Interviewer: We start with a nanobody against an SRPBCC domain-containing protein from Flavobacteriales, each numbered sequentially along its chain.

Target: MIGNPLIIEKQYNCTIEVLWNAISNPNAMKEWYFDVKGFELEVGNQFEFYAGEYLHECRIEDVFLYHKLVYTWTYPIYEGESEVTFLINPDKEFENYSQLKLIHDGIASFPQDDANFSRNSFEAGWEELLEISLREYVE

Starting nanobody: DVQLVESGGGVVQPGGSLRLSCVASGYTPSIVIIGWYRQAPGKEREKVAHITDDGIINYADSAKGRFTISRDESKNTVYLQMNSLRPEDTAAYYCRADGGAMGGVYWGQGTLVTVSS

How does it sit?

Designer: Every structure and outcome here is computed, not measured. CDR3 settles among target aromatics, with Met102 against Trp73, Phe122 and Trp126, and Ala101 against Tyr54, Tyr75 and Phe117. In CDR1, Tyr27 leans on a target helix, while Val32 and Ile33 meet the target's Ala115 loop. This is our initial reference.

Interviewer: Say we engineer in Thr52→Ile + Gly100→His. Gain, loss or no real change?

Designer: A large predicted loss. CDR2's Thr52 rests on target Ala115, and CDR3's Gly100 grazes target Tyr54, Asn116 and Ser121. The variant has no reliable placement, and neither swap can be blamed individually.

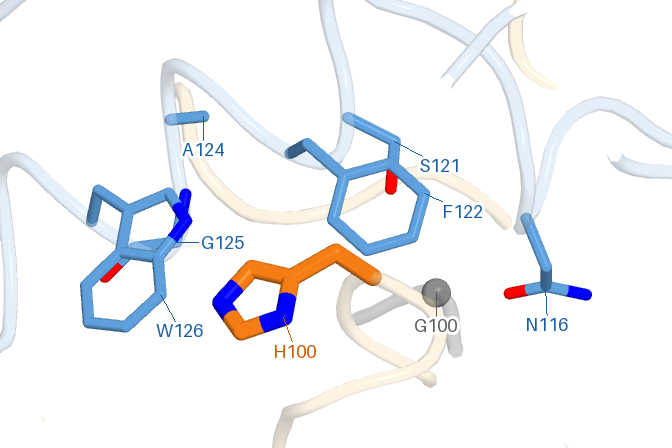
Gly100→His near target Asn116, Ser121 and Phe122, with the old side chain gray, the new one orange and target residues blue. These views use one predicted model apiece and draw its polar contacts as dashes; the description keeps to bonds found in a majority of the models.

Interviewer: Does the Gly99→Gln variant hold on as well?

Designer: Just as well, by prediction. This CDR3 glycine only brushes target Ser121, and glutamine adds merely a glancing touch on Glu128. The reference stays.

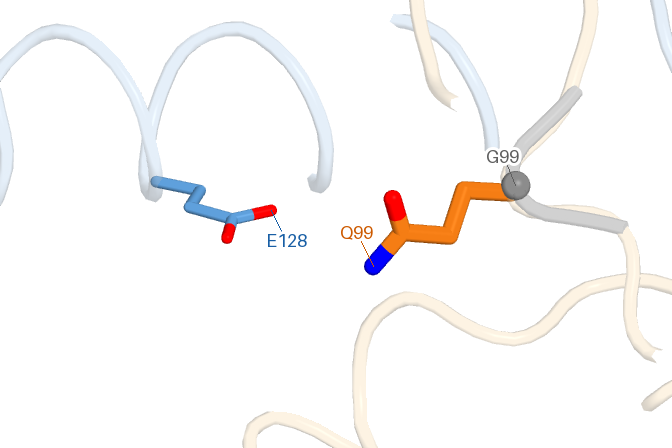
Gly99→Gln beside target Glu128.

Interviewer: Would binding be better or worse after Gly100→Glu?

Designer: Far worse, in the prediction, with no dependable pose. Glycine sits close to target Asn116 and Ser121, where a charged side chain may simply not fit.

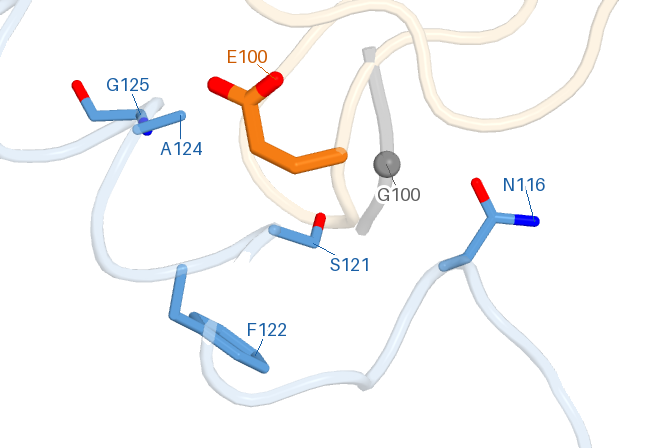
Gly100→Glu near target Asn116, Ser121 and Phe122.

Interviewer: Say we introduce Gly103→Ser. Gain or loss?

Designer: A predicted gain, making this design the reference. Both residues only skim target Ala51 and Gly52 from CDR3, so the contacts don't explain it.

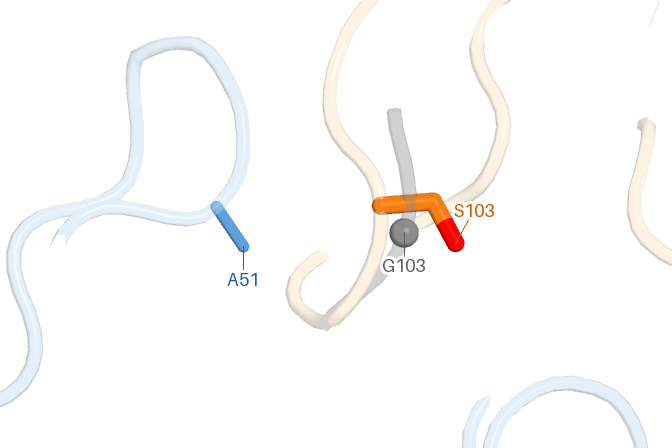
Gly103→Ser beside target Ala51.

Interviewer: Does Ile33→Leu keep its grip?

Designer: It's predicted to hold less well. Isoleucine lightly touches target Ala115 and Asn116, whereas leucine makes no lasting contact. The binder's Asp1 also loses its backbone hydrogen bond to target Glu128. Where the side chain branches may matter.

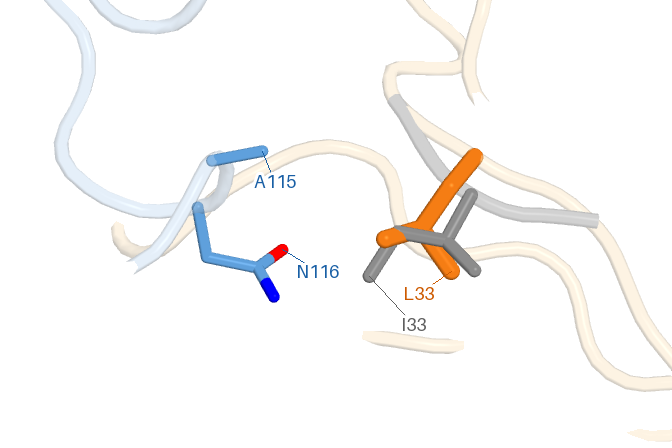
Ile33→Leu near target Ala115 and Asn116.

Interviewer: Better or worse after Val32→Arg?

Designer: Much worse, as modelled. Valine nestles against target Ala115, Asn116 and Ser121; arginine keeps only Ser121. The binder's Gly99 gains a backbone hydrogen bond to that serine, but Gly100 loses its own to Asn116. A long, charged chain seems ill suited here.

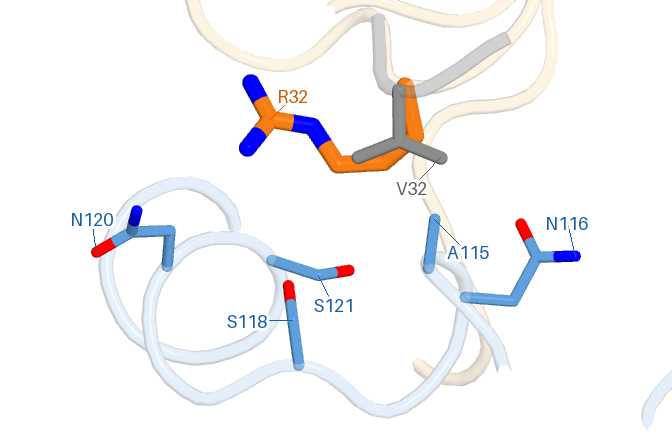
Val32→Arg near target Ala115, Asn116 and Ser121.

Interviewer: Suppose we make Ala101→Ser + Ser103→Arg. What changes?

Designer: Predicted binding improves, and both swaps enter the reference. Ser101 keeps alanine's contacts and adds hydrogen bonds to target Tyr75 and the Asn116 backbone. Arg103 trades serine's faint touches for a salt bridge with target Glu128 and a backbone-to-backbone bond with Gly52. The binder's Val105 backbone also bonds to target Glu53. Either swap, or both, could be responsible.

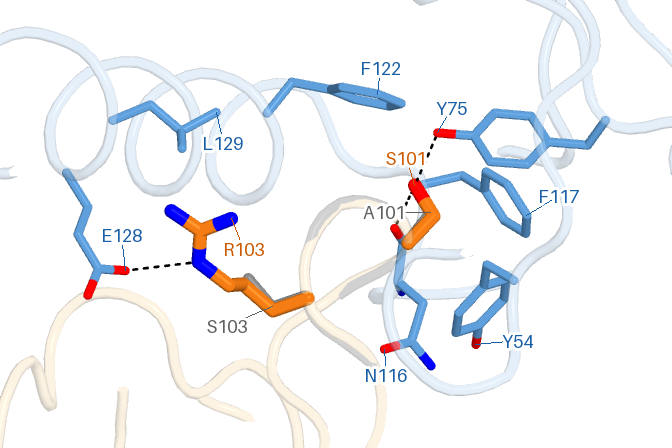
Ala101→Ser + Ser103→Arg among target Tyr54, Tyr75, Asn116 and Glu128.

Interviewer: Does Val32→Trp + Gly100→Tyr hold on as well?

Designer: No, predicted binding is far weaker, without a trustworthy pose. Valine's packing and glycine's backbone bond both involve target Asn116. Large rings probably crowd that area, though their effects can't be separated.

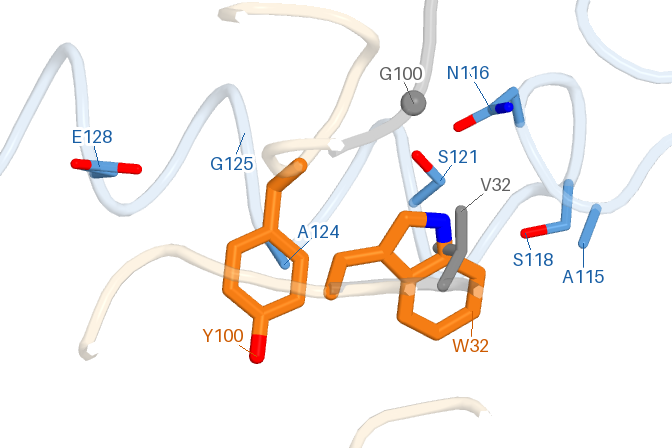
Val32→Trp + Gly100→Tyr near target Ala115, Asn116 and Ser121.

Interviewer: Would Met102→Ile bind better or worse?

Designer: Far worse, computationally. Isoleucine keeps methionine's target partners, Trp73, Phe122, Gly125 and Trp126, and adds Leu129. The binder's Arg103 picks up target Gly125, but Val105 loses its bond and packing with Glu53. Perhaps a branched side chain shifts CDR3 where flexible methionine adapts.

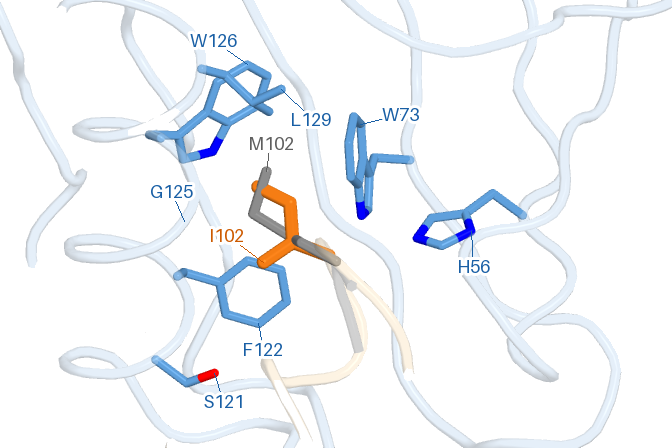
Met102→Ile among target Trp73, Phe122, Trp126 and Leu129.

Interviewer: Say we put in Val32→Ala. Gain or loss?

Designer: A predicted loss. Alanine still meets target Ala115 and Asn116 but misses Ser121. Although the binder's Gly99 backbone now bonds to that serine, Asp98 loses its hydrogen bond to Asn116. With arginine also unfavorable, valine's size looks well matched.

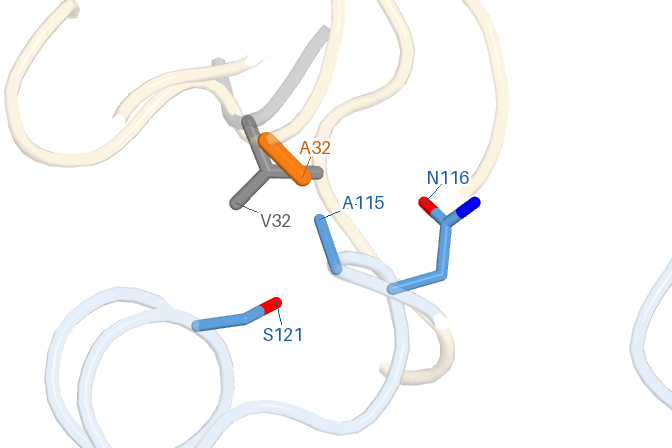
Val32→Ala near target Ala115, Asn116 and Ser121.

Interviewer: Does the Tyr27→Arg variant keep its hold?

Designer: Its predicted hold is much weaker. Tyrosine lies against target Glu128 and Ile132; arginine only grazes them, along with Ser133 and Glu136. The binder's Asp1 and Val105 lose their backbone bonds to the target. Nearby acids apparently can't compensate for the missing ring.

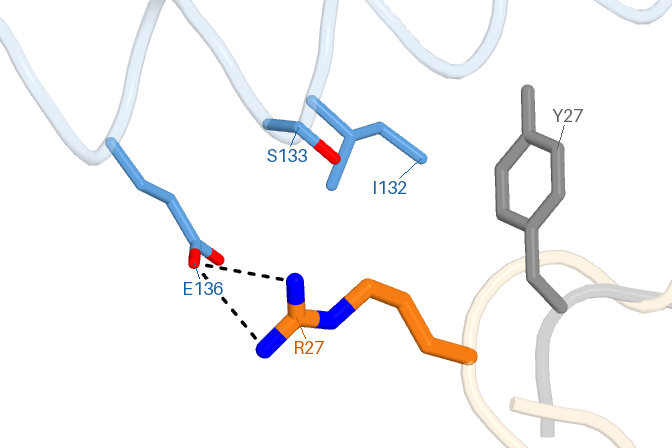
Tyr27→Arg near target Ile132, Ser133 and Glu136, with the old binder laid onto the new pose.

Interviewer: Better or worse with Tyr27→Leu?

Designer: Far worse, the prediction says. Leucine retains the packing against target Glu128 and Ile132, though the binder's Asp1 loses its bond to Glu128. Hydrophobicity alone seems insufficient; tyrosine's broad ring or its hydroxyl may be needed.

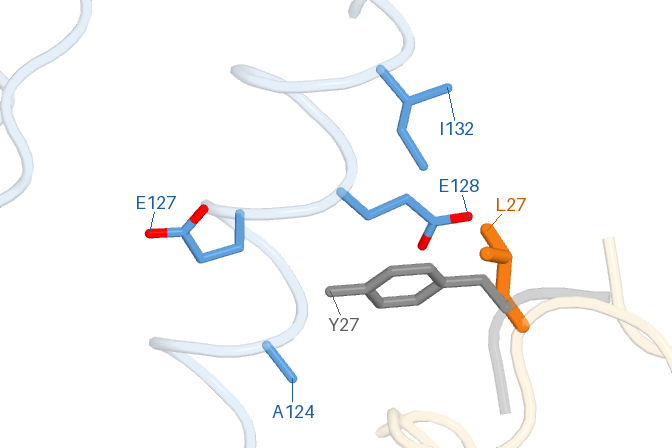
Tyr27→Leu near target Ala124, Glu128 and Ile132.

Interviewer: Say we engineer Ile33→Tyr + Gly104→Ser. What happens?

Designer: A large predicted loss, with no convincing placement. Ile33 rests on target Ala115, and CDR3's Gly104 skims the target from Ala51 to Tyr54. Added bulk at either position could be the cause.

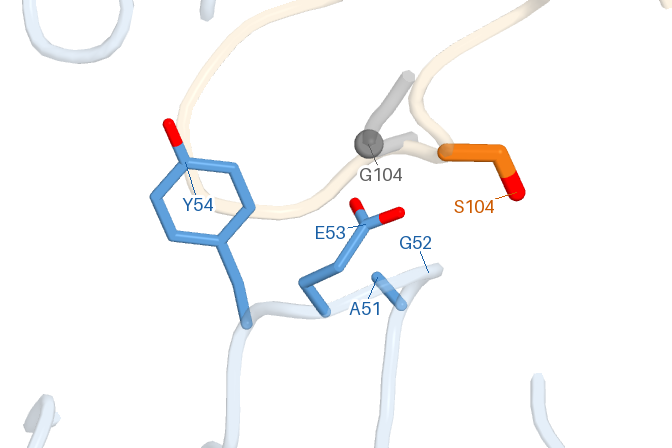
Gly104→Ser near target Ala51, Gly52, Glu53 and Tyr54, with the variant laid onto the earlier design's pose.

Interviewer: Does Pro29→Arg hold on as well?

Designer: Even better, by prediction, so it becomes the reference. This CDR1 proline hardly reaches target Ala124. Arginine lies along Ala124 and Glu127 and forms a salt bridge with Glu123, while the binder's Tyr27 gains a hydrogen bond to Ala124's backbone. A long, positive side chain plausibly suits this acidic helix.

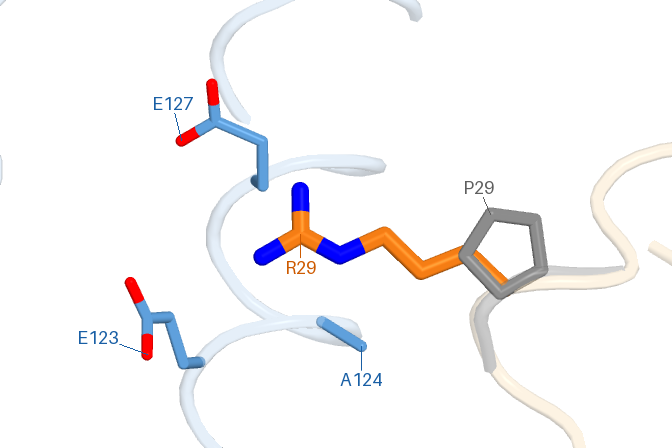
Pro29→Arg beside target Glu123, Ala124 and Glu127.

Interviewer: Would Tyr27→Arg + Ser101→His bind better or worse?

Designer: Far worse, as computed, and the pose is uncertain. The design replaces tyrosine's grip on the helix and serine's hydrogen bonds around target Tyr75 and Asn116. Tyr27→Arg is already unfavorable alone, so histidine's share is unknown.

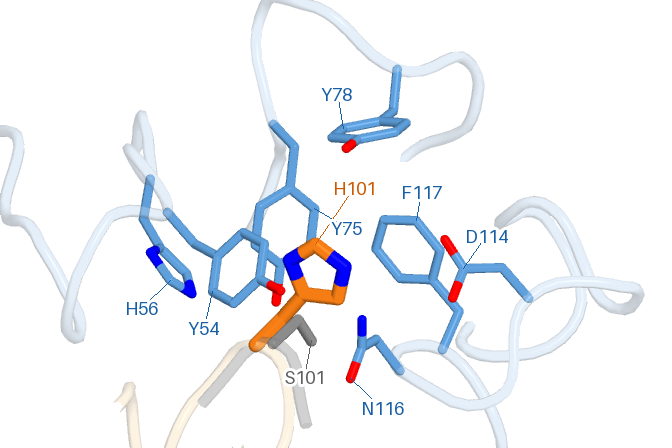
Ser101→His among target Tyr54, His56, Tyr75 and Asn116.

Interviewer: Suppose we make Gly99→Gln + Ser101→Ala. Gain or loss?

Designer: A large predicted loss. Gln99 brushes target Asn116 but no longer Ser121. Ala101 keeps the aromatic packing and backbone pairing with Asn116, but loses serine's other hydrogen bonds, to target His56, Tyr75 and Asn116. Gly99→Gln is neutral in the starting design, so I suspect the missing hydroxyl, though this pair doesn't isolate it.

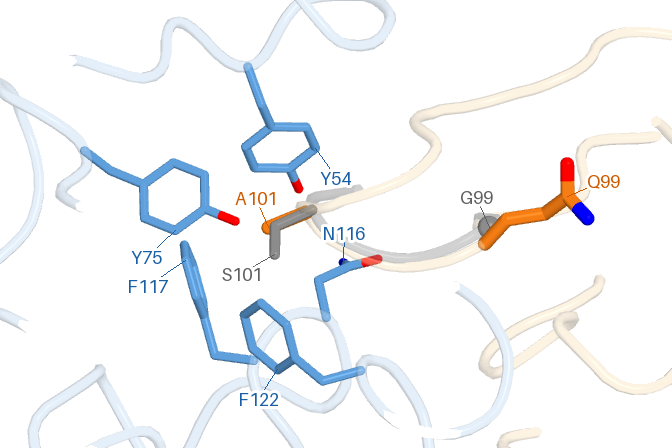
Gly99→Gln + Ser101→Ala with target Tyr54, Tyr75, Asn116 and Phe117.

Interviewer: Does Gly100→Asn hold on as well as the reference?

Designer: No, far less well by prediction, with no credible pose. Glycine's backbone bonds to target Asn116. Since neutral asparagine fares as poorly as glutamate, space or backbone shape is a likelier limit than charge.

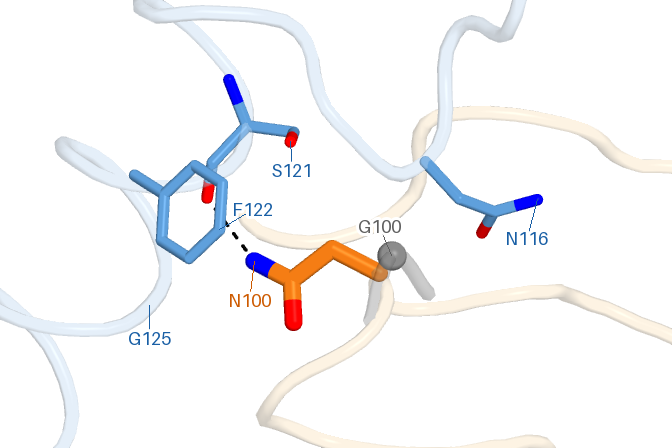
Gly100→Asn near target Asn116, Ser121 and Phe122.

Interviewer: With Arg29 present, is Met102→Ile better or worse?

Designer: Predicted to be worse, though less severely than before. Isoleucine again keeps methionine's partners and adds target Leu129. The binder's Asp98 and Arg103 gain packing, but Arg29 loses its salt bridge with target Glu123. Extra contacts nearby apparently don't offset a disturbed fit farther away.

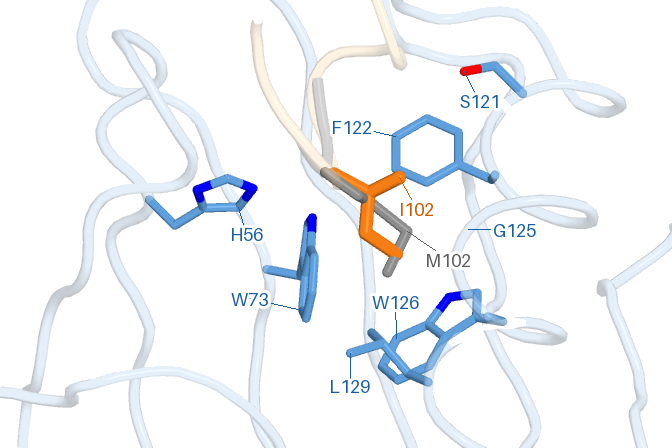
Met102→Ile among target Trp73, Phe122, Trp126 and Leu129.

Interviewer: Which design comes out best overall?

Designer: The one carrying Pro29→Arg + Ala101→Ser + Gly103→Arg, the last by way of serine. It's predicted to bind far better than the start, with a confidently modelled interface.

Its sequence: DVQLVESGGGVVQPGGSLRLSCVASGYTRSIVIIGWYRQAPGKEREKVAHITDDGIINYADSAKGRFTISRDESKNTVYLQMNSLRPEDTAAYYCRADGGSMRGVYWGQGTLVTVSS

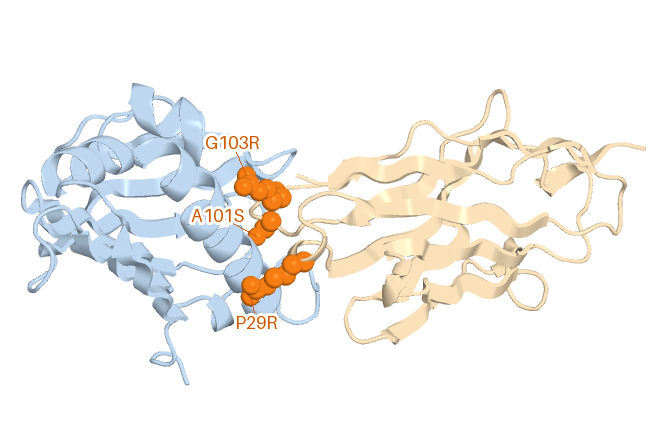
The final complex, with the target pale blue, the binder pale orange and side chains that differ from the start as orange spheres.

Interviewer: So what does this target want from a binder?

Designer: The predictions favor a closely fitted CDR3: glycine at 100 against target Asn116, a small hydrogen-bonding serine at 101 beside Tyr75, and flexible methionine at 102 among the target's aromatics. They favor arginines at 29 and 103, reaching target Glu123 and Glu128, though Arg103's benefit is seen only together with Ser101. In CDR1, they prefer tyrosine at 27 on the helix, and valine at 32 and isoleucine at 33 against the Ala115 loop.

They argue against adding a side chain at 100, branching at 102, resizing 32 or removing the ring at 27. Positive charge appears to help where it reaches an acid from a lightly engaged position, and to hurt where it replaces existing packing.